# Editing a nanobody against an acylphosphatase

The target is an acylphosphatase from the Parcubacteria group of bacteria. The site considered here is formed by two loops and the neighbouring helices, and the binder is a 126-residue nanobody.

Target sequence: MEIEEVRCIVSGKVQGVFYRDFVVKHARHLALAGYVRNAPDFKVEVVAQGYRDKLEKLVEHLRKGPFLARVSKVDVEWQEPSEKLGSFVVVF

Starting nanobody: EVQLVESGGGLVQPGGSLRLSCAASGRTFSSLDMAWYRQAPGKGRELVAGIDTPGFELYADSVKGRFTISRDNAKNTLYLQMNSLRPEDTAVYYCVAVNRTRGSGFTSGYERKEYWGQGTLVTVSS

Here is the predicted structure of the unmutated complex.
């Protein structure tokens, strides 16, 4: 099994709805490295590293979001890890 | 198709405690996201606390550290433990259940249905 990386851009009503805390909780439960941050145009960016099956589970959580969120789209890009990321955190 | 009945409201002095309960029926409880909202006189409804099906908890800043949401899937019951109550906590408290199901054929859409209880009054007064 190889370590892979995914970058996701989440659109919808996704800022100010506990989205980043939701992502950190699920990513840590899945033992994934990476980060989540608010992005321009009221979006959320997630970059995660780990095994593919765990990353796919995280992406499914992103599509659903916390119950206050209204996720309209998740853009998913699979990519080669550029550097090893640390424990999953919020970045500002 | 989901029925929610709140209980446990009442009159309490500042600094006191109450525990609200919400009994749910009509659908598998463990598949519902649950929340408490409140409405003070002359104001809109506001979120107090929520808990999703995996157990992620969230709290309004005004209640963080004082209130605790919990659920008992075996009893189909949602709870709100309210400690260190203040007069500004006076409101009707509503139990809310949210069912989210994936829309057909698409990977990025969830349909949403909300169910609301009738409310239970909490009054915090000297």
């Amino acid at each position: 099994m190889e370590i892979e990386e995914v970058r996701c851009i989440v659109s919808g009503k996704v800022q100010g709805v506990f989205y980043r805390d939701f992502v950190v909780k699920h990513a840590r439960h899945l033992a994934l490295a990476g980060y989540v941050r608010n992005a321009p145009d009221f979006k959320v960016e997630v970059v995660a590293q780990g095994y593919r099956d765990k990353l796919e589970k995280l992406v499914e959580h992103l599509r659903k979001g916390p119950f206050l969120a209204r996720v309209s789209k998740v853009d998913v890009e699979w990519q080669e890890p550029s550097e090893k990321l640390g424990s999953f955190v919020v970045v500002f | 198709e989901v029925q929610l009945v709140e209980s446990g409201g009442g009159l309490v002095q500042p600094g006191g405690s109450l525990r609200l309960s919400c009994a749910a029926s009509g659908r598998t409880f463990s598949s519902l996201d649950m929340a408490w909202y409140r409405q003070a006189p002359g104001k809109g409804r506001e979120l107090v606390a929520g808990i999703d099906t995996p157990g992620f908890e969230l709290y309004a800043d005004s209640v963080k550290g004082r209130f605790t949401i919990s659920r008992d899937n075996a009893k189909n019951t949602l709870y709100l433990q309210m400690n260190s109550l203040r007069p500004e906590d006076t409101a009707v408290y509503y139990c809310v259940a949210v069912n989210r199901t994936r829309g057909s054929g698409f990977t990025s859409g969830y349909e949403r249905k909300e169910y609301w209880g009738q409310g239970t009054l909490v009054t915090v007064s000297s």

The site offers hydrophobic side chains (F18, F22, F67, L68) alongside charged ones (D21, K25, K64, R70). Numbering is sequential along each chain, without an antibody scheme. Each mutant is built on and compared with the template, the best design so far. All structures are predicted, and each effect comes from comparing computed interfaces rather than from measurement.

## Mutant 1: L58A

With L58A, predicted binding stays about where it was. In the binder's CDR2, leucine lies against target F18 and F67. Alanine reaches only the first, which binder L47 now also touches, perhaps offsetting the loss. The template is unchanged.

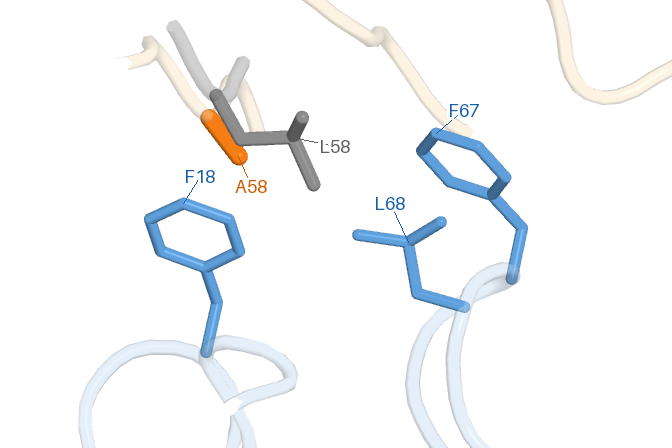
L58A beside target F18, F67 and L68, with the old side chain gray, the new one orange and target residues blue. Only one of the repeated predictions is pictured each time, with dashes for its possible hydrogen bonds; some don't hold up in repeat predictions, and the text doesn't count them.

## Mutant 2: S108T and R112D

S108T with R112D is predicted to make the binder less potent than the template. Binder S108 has no steady contact, whereas R112 hydrogen-bonds to the backbone of target F67 and rests against target R70. Losing those contacts may outweigh any charge attraction aspartate offers, but the mutant cannot be placed reliably and the edits are not separated. Neither is kept.

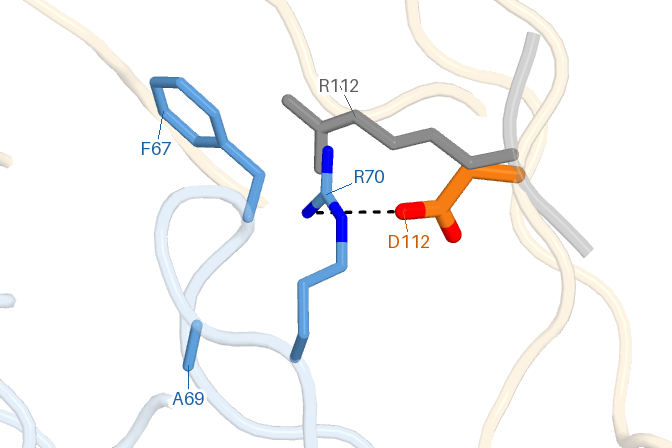
R112D beside target F67, A69 and R70.

## Mutant 3: G109L

The predicted affinity conferred by G109L roughly equals that of the template. Leucine gives this CDR3 position a contact with target S72, and binder Y110 gains a hydrogen bond to target E60. Extra contacts need not improve an interface, and the glycine stays.

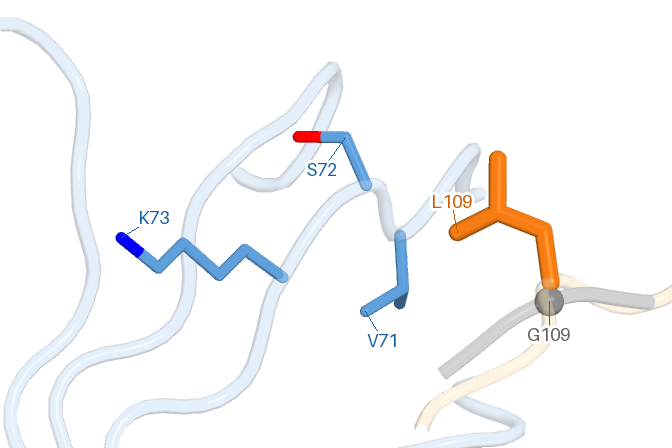
G109L beside target V71, S72 and K73.

## Mutant 4: R102D

As a variant of the template, R102D is a weaker predicted binder. The CDR3 arginine forms a salt bridge with target E60, despite lying near the positive target R63. Aspartate cannot pair with glutamate and finds no lasting partner, which probably explains the decline. Arginine is retained.

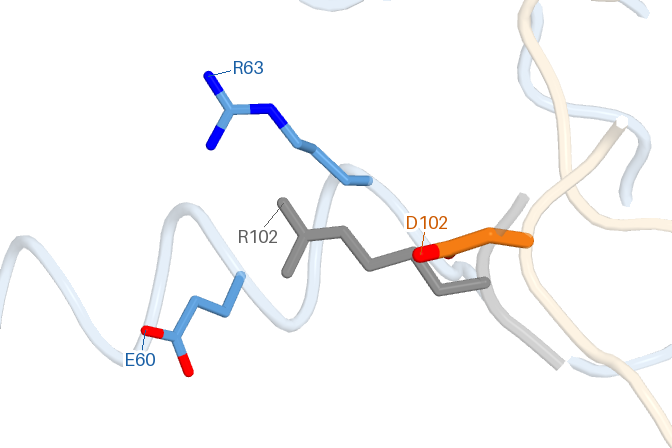
R102D beside target E60 and R63.

## Mutant 5: L58A, R100K and S108P

Consider L58A, R100K and S108P, which together leave modelled binding much the same. Binder R100 hydrogen-bonds to the backbone of target K64, G65 and P66. Lysine preserves these bonds and adds one to the backbone of target A69, suggesting that either long donor can serve. Binder A58 touches target F18 and F67, while the proline only grazes target R63. The template stands.

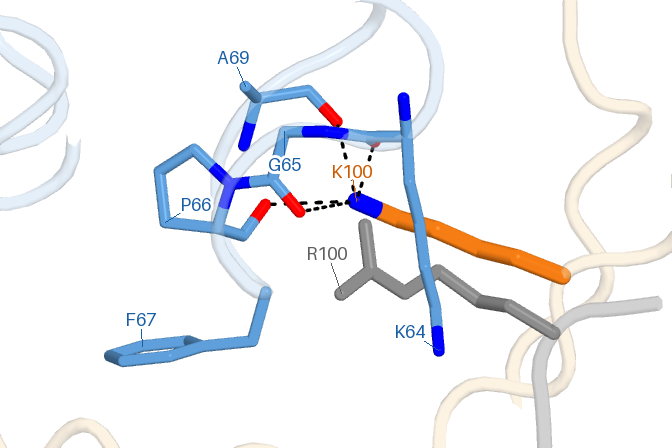
R100K beside target K64, G65, P66, F67 and A69.

## Mutant 6: P54N, R100P and S108T

With P54N, R100P and S108T, predicted binding falls sharply. In the template, binder P54 touches target H26 and binder R100 bonds to the target's loop backbone. Proline cannot donate hydrogen bonds, making R100P a plausible cause, although the edits come together and yield no trustworthy structure of the complex. All are discarded.

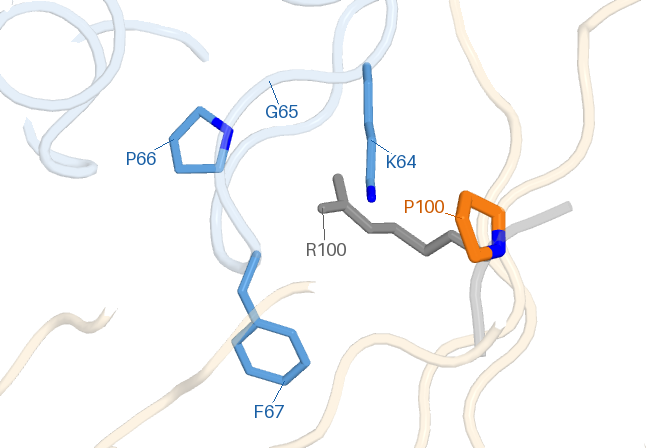
R100P beside target K64, G65, P66 and F67.

## Mutant 7: D33S and F56W

D33S with F56W is expected to render the binder more potent than the template. Serine keeps the CDR1 contact with target F67 while removing a charge beside that ring. Tryptophan, like phenylalanine, covers target F22 and K25, but trades target D21 for H26, which binder P54 releases.

Binder D52 now lies against target F67 and bonds to its backbone, and binder Y110 bonds to target E60. The broader ring, the lost charge or both may help. This mutant becomes the template.

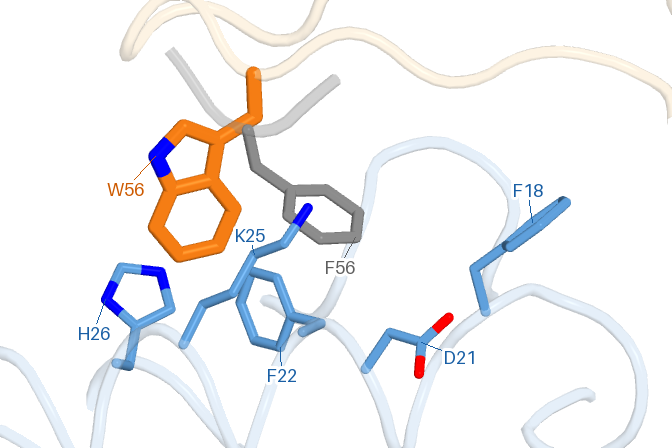
F56W beside target F18, D21, F22, K25 and H26.

## Mutant 8: L58A alongside S33 and W56

The computed affinity conferred by L58A now far exceeds that of the template. Alanine again keeps target F18 and gives up F67, but this time the nanobody shifts. Framework residues Y37 and L47 reach target L68 and V17 respectively, and binder W56 moves from target H26 to D21. Binder D52 loses its hydrogen bond and R102 its salt bridge.

The smaller side chain seems to permit a better hydrophobic fit. Since the same edit is neutral in mutant 1, its value depends on the surrounding sequence. L58A is carried forward.

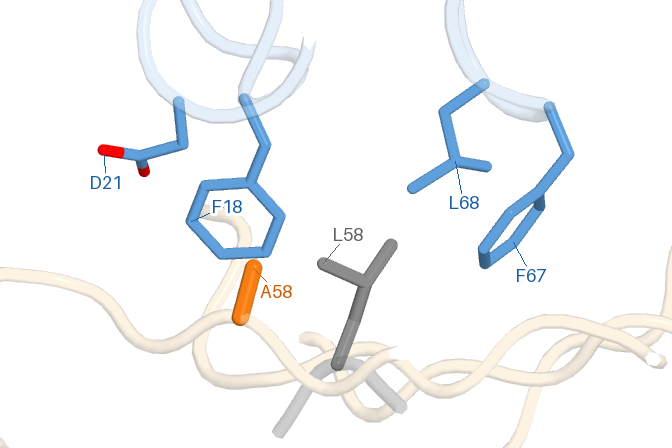
L58A beside target F18, D21, F67 and L68.

## Mutant 9: D52L and Y59H

The variant carrying D52L and Y59H is predicted to be a far weaker binder than the template. Binder position 52 leaves target F67 for F18 and F22, while position 59 remains marginal, brushing target F18 but no longer D21. The larger change in contacts points tentatively to D52L, even though leucine looks suited to aromatic neighbours. Neither edit is kept.

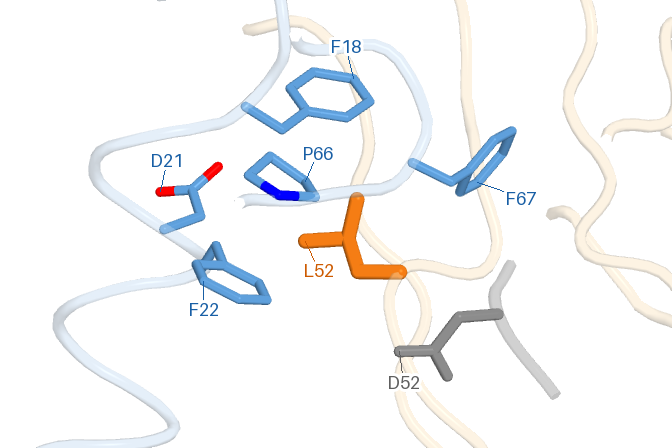
D52L, with the old binder laid onto the new pose, beside target F18, D21, F22, P66 and F67.

## Mutant 10: D52W, R112Y and E114H

Consider D52W, R112Y and E114H, which together greatly worsen predicted binding. The new tryptophan meets target F18, F22 and P66 instead of F67, apparently displacing binder W56 from target D21 and F22. Tyrosine stays against target R70 but lacks arginine's backbone hydrogen bond, and histidine forfeits the salt bridge from binder E114 to target R70. Any of these losses could matter, and the template stands.

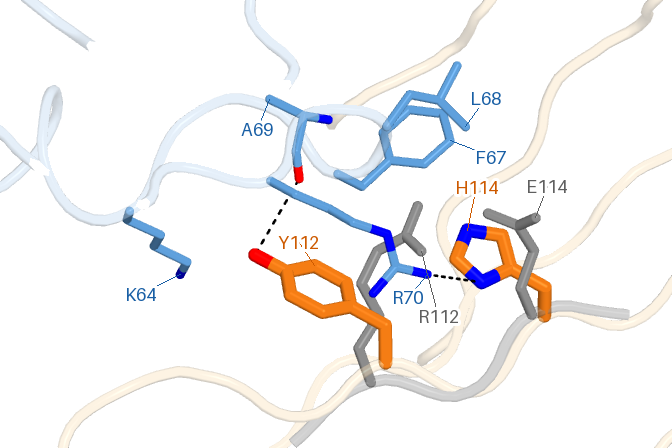
R112Y and E114H beside target K64, F67, L68, A69 and R70.

## Mutant 11: M34Y, P54T and R112H

With M34Y, P54T and R112H, predicted binding goes up. Histidine still rests against target R70, and the backbone hydrogen bond moves from target F67 to A69. Being mostly neutral, it plausibly relieves the repulsion between two arginines. Binder R100 also stops touching the side of target F67.

Before and after, binder position 34 only skims target F67 and position 54 has no stable contact, though either could act indirectly. All three edits enter the template.

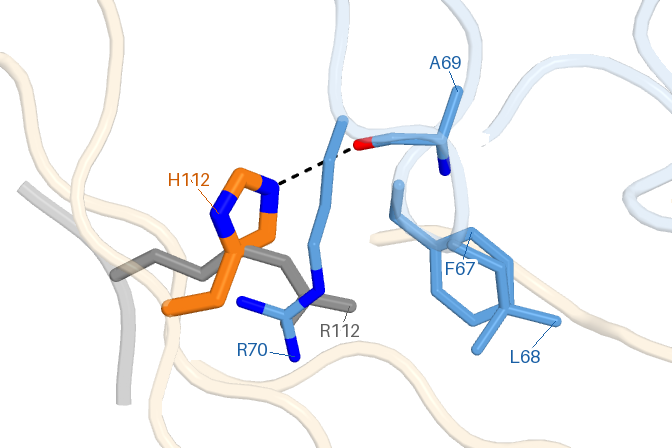
R112H beside target F67, L68, A69 and R70.

## Mutant 12: S33A, Y59F and R100P

S33A, Y59F and R100P are predicted to leave the binder less potent than the template. The first two edits preserve their contacts, but proline loses the hydrogen bonds to the backbone of target K64, G65 and P66, the likeliest cause. Binder Y110 also leaves target K64, and a new salt bridge from binder E114 to target K13 apparently cannot compensate. The edits are dropped.

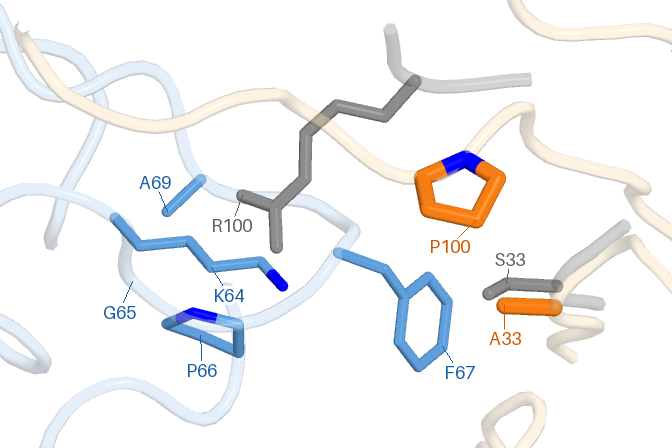
R100P and S33A beside target K64, G65, P66, F67 and A69.

## Mutant 13: A58I

The modelled affinity conferred by A58I trails that of the template. Isoleucine extends beyond target F18 to F67 and L68, and binder R100 regains target F67, but binder L47 loses target V17. The added bulk may partly undo the fit that alanine allows, so alanine stays.

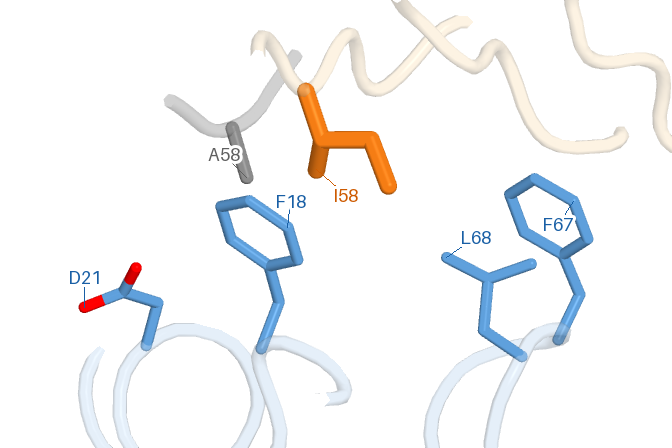
A58I beside target F18, D21, F67 and L68.

## Mutant 14: S33T, W56R and A58W

As a variant of the template, the combination of S33T, W56R and A58W is a much weaker predicted binder. No reliable arrangement emerges, so only the old contacts offer clues. Arginine would replace an aromatic ring with a positive charge near target K25, while the other edits add bulk near target F67 and F18. None is kept.

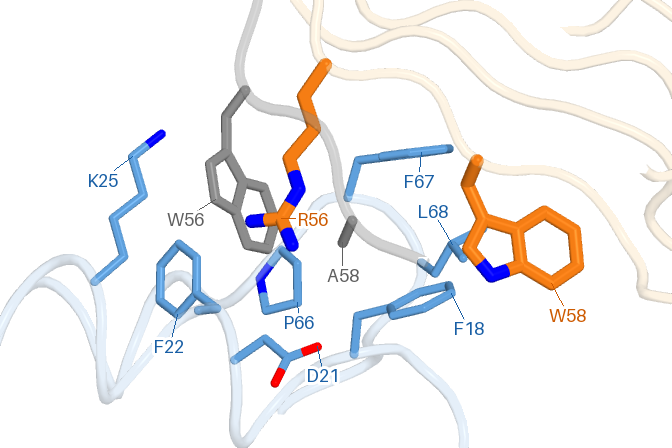
W56R and A58W beside target F18, D21, F22, K25, P66, F67 and L68.

## Mutant 15: A58M

Consider A58M, which worsens computed binding. Methionine touches target F67 as well as F18, and binder R100 again meets target F67. These added contacts do not explain the decline, but with leucine and isoleucine the result suggests that this pose disfavors bulk here, even when flexible. Alanine is retained.

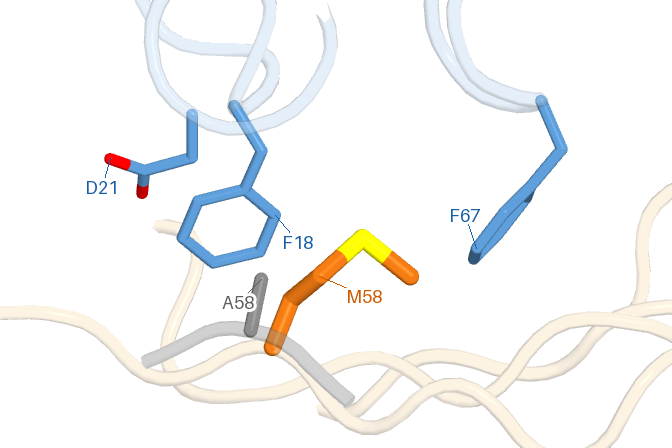
A58M beside target F18, D21 and F67.

## Mutant 16: Y34R, D52E and W56Y

With Y34R, D52E and W56Y, predicted binding drops steeply. Glutamate keeps target F67 and gains a salt bridge to target K25, but tyrosine at binder position 56 holds only target K25, losing D21 and F22. Binder position 34 stays peripheral, and binder R100 regains target F67. Reduced aromatic coverage may outweigh the new ion pair, although no edit is isolated. The template is unchanged.

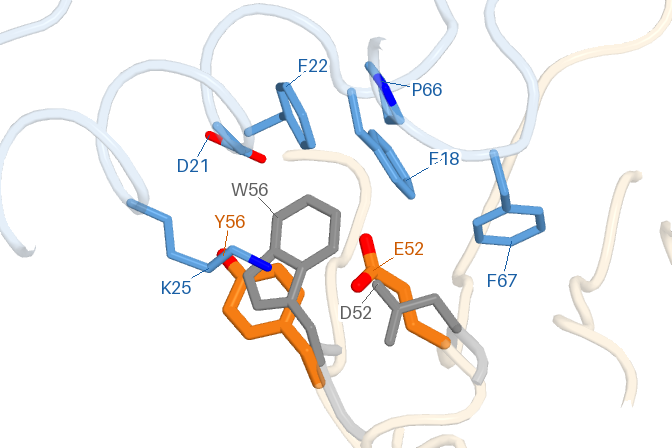
W56Y and D52E beside target F18, D21, F22, K25, P66 and F67.

## The final design

The best design is mutant 11, which carries D33S, M34Y, P54T, F56W, L58A and R112H. It is predicted to bind far better than the starting nanobody, and its interface is modelled with confidence.

Final nanobody: EVQLVESGGGLVQPGGSLRLSCAASGRTFSSLSYAWYRQAPGKGRELVAGIDTTGWEAYADSVKGRFTISRDNAKNTLYLQMNSLRPEDTAVYYCVAVNRTRGSGFTSGYEHKEYWGQGTLVTVSS

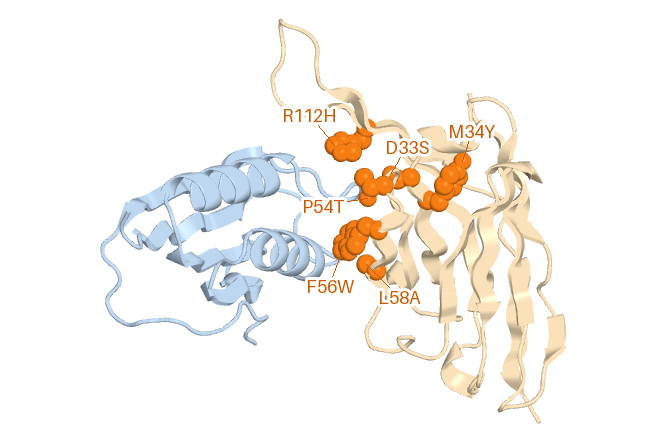
The final complex, with the target pale blue, the binder pale orange and side chains that differ from the start as orange spheres.

## What this target wants from a binder

The predictions favor surrounding target F67 with compact side chains, here binder S33, A35, D52 and V98. Framework Y37 and L47 cover target L68, with L47 also reaching target V17 and F18. A broad aromatic ring at binder position 56 spans target D21, F22 and K25, and with S33 and W56 present, alanine is the preferred residue among those tried at position 58.

In CDR3, they favor a long hydrogen-bond donor at position 100, arginine or probably lysine, for the backbone of target K64 to P66, with binder Y110 against target K64. Near target R70, the preferred design pairs a mostly neutral histidine at binder position 112 with glutamate at 114.

The clearest thing to avoid in this pose is bulk at binder position 58. Mutants with larger residues at 52, proline at 100 or replacements for W56 also have poorer predicted binding, but these warnings are less certain because each such edit comes with others.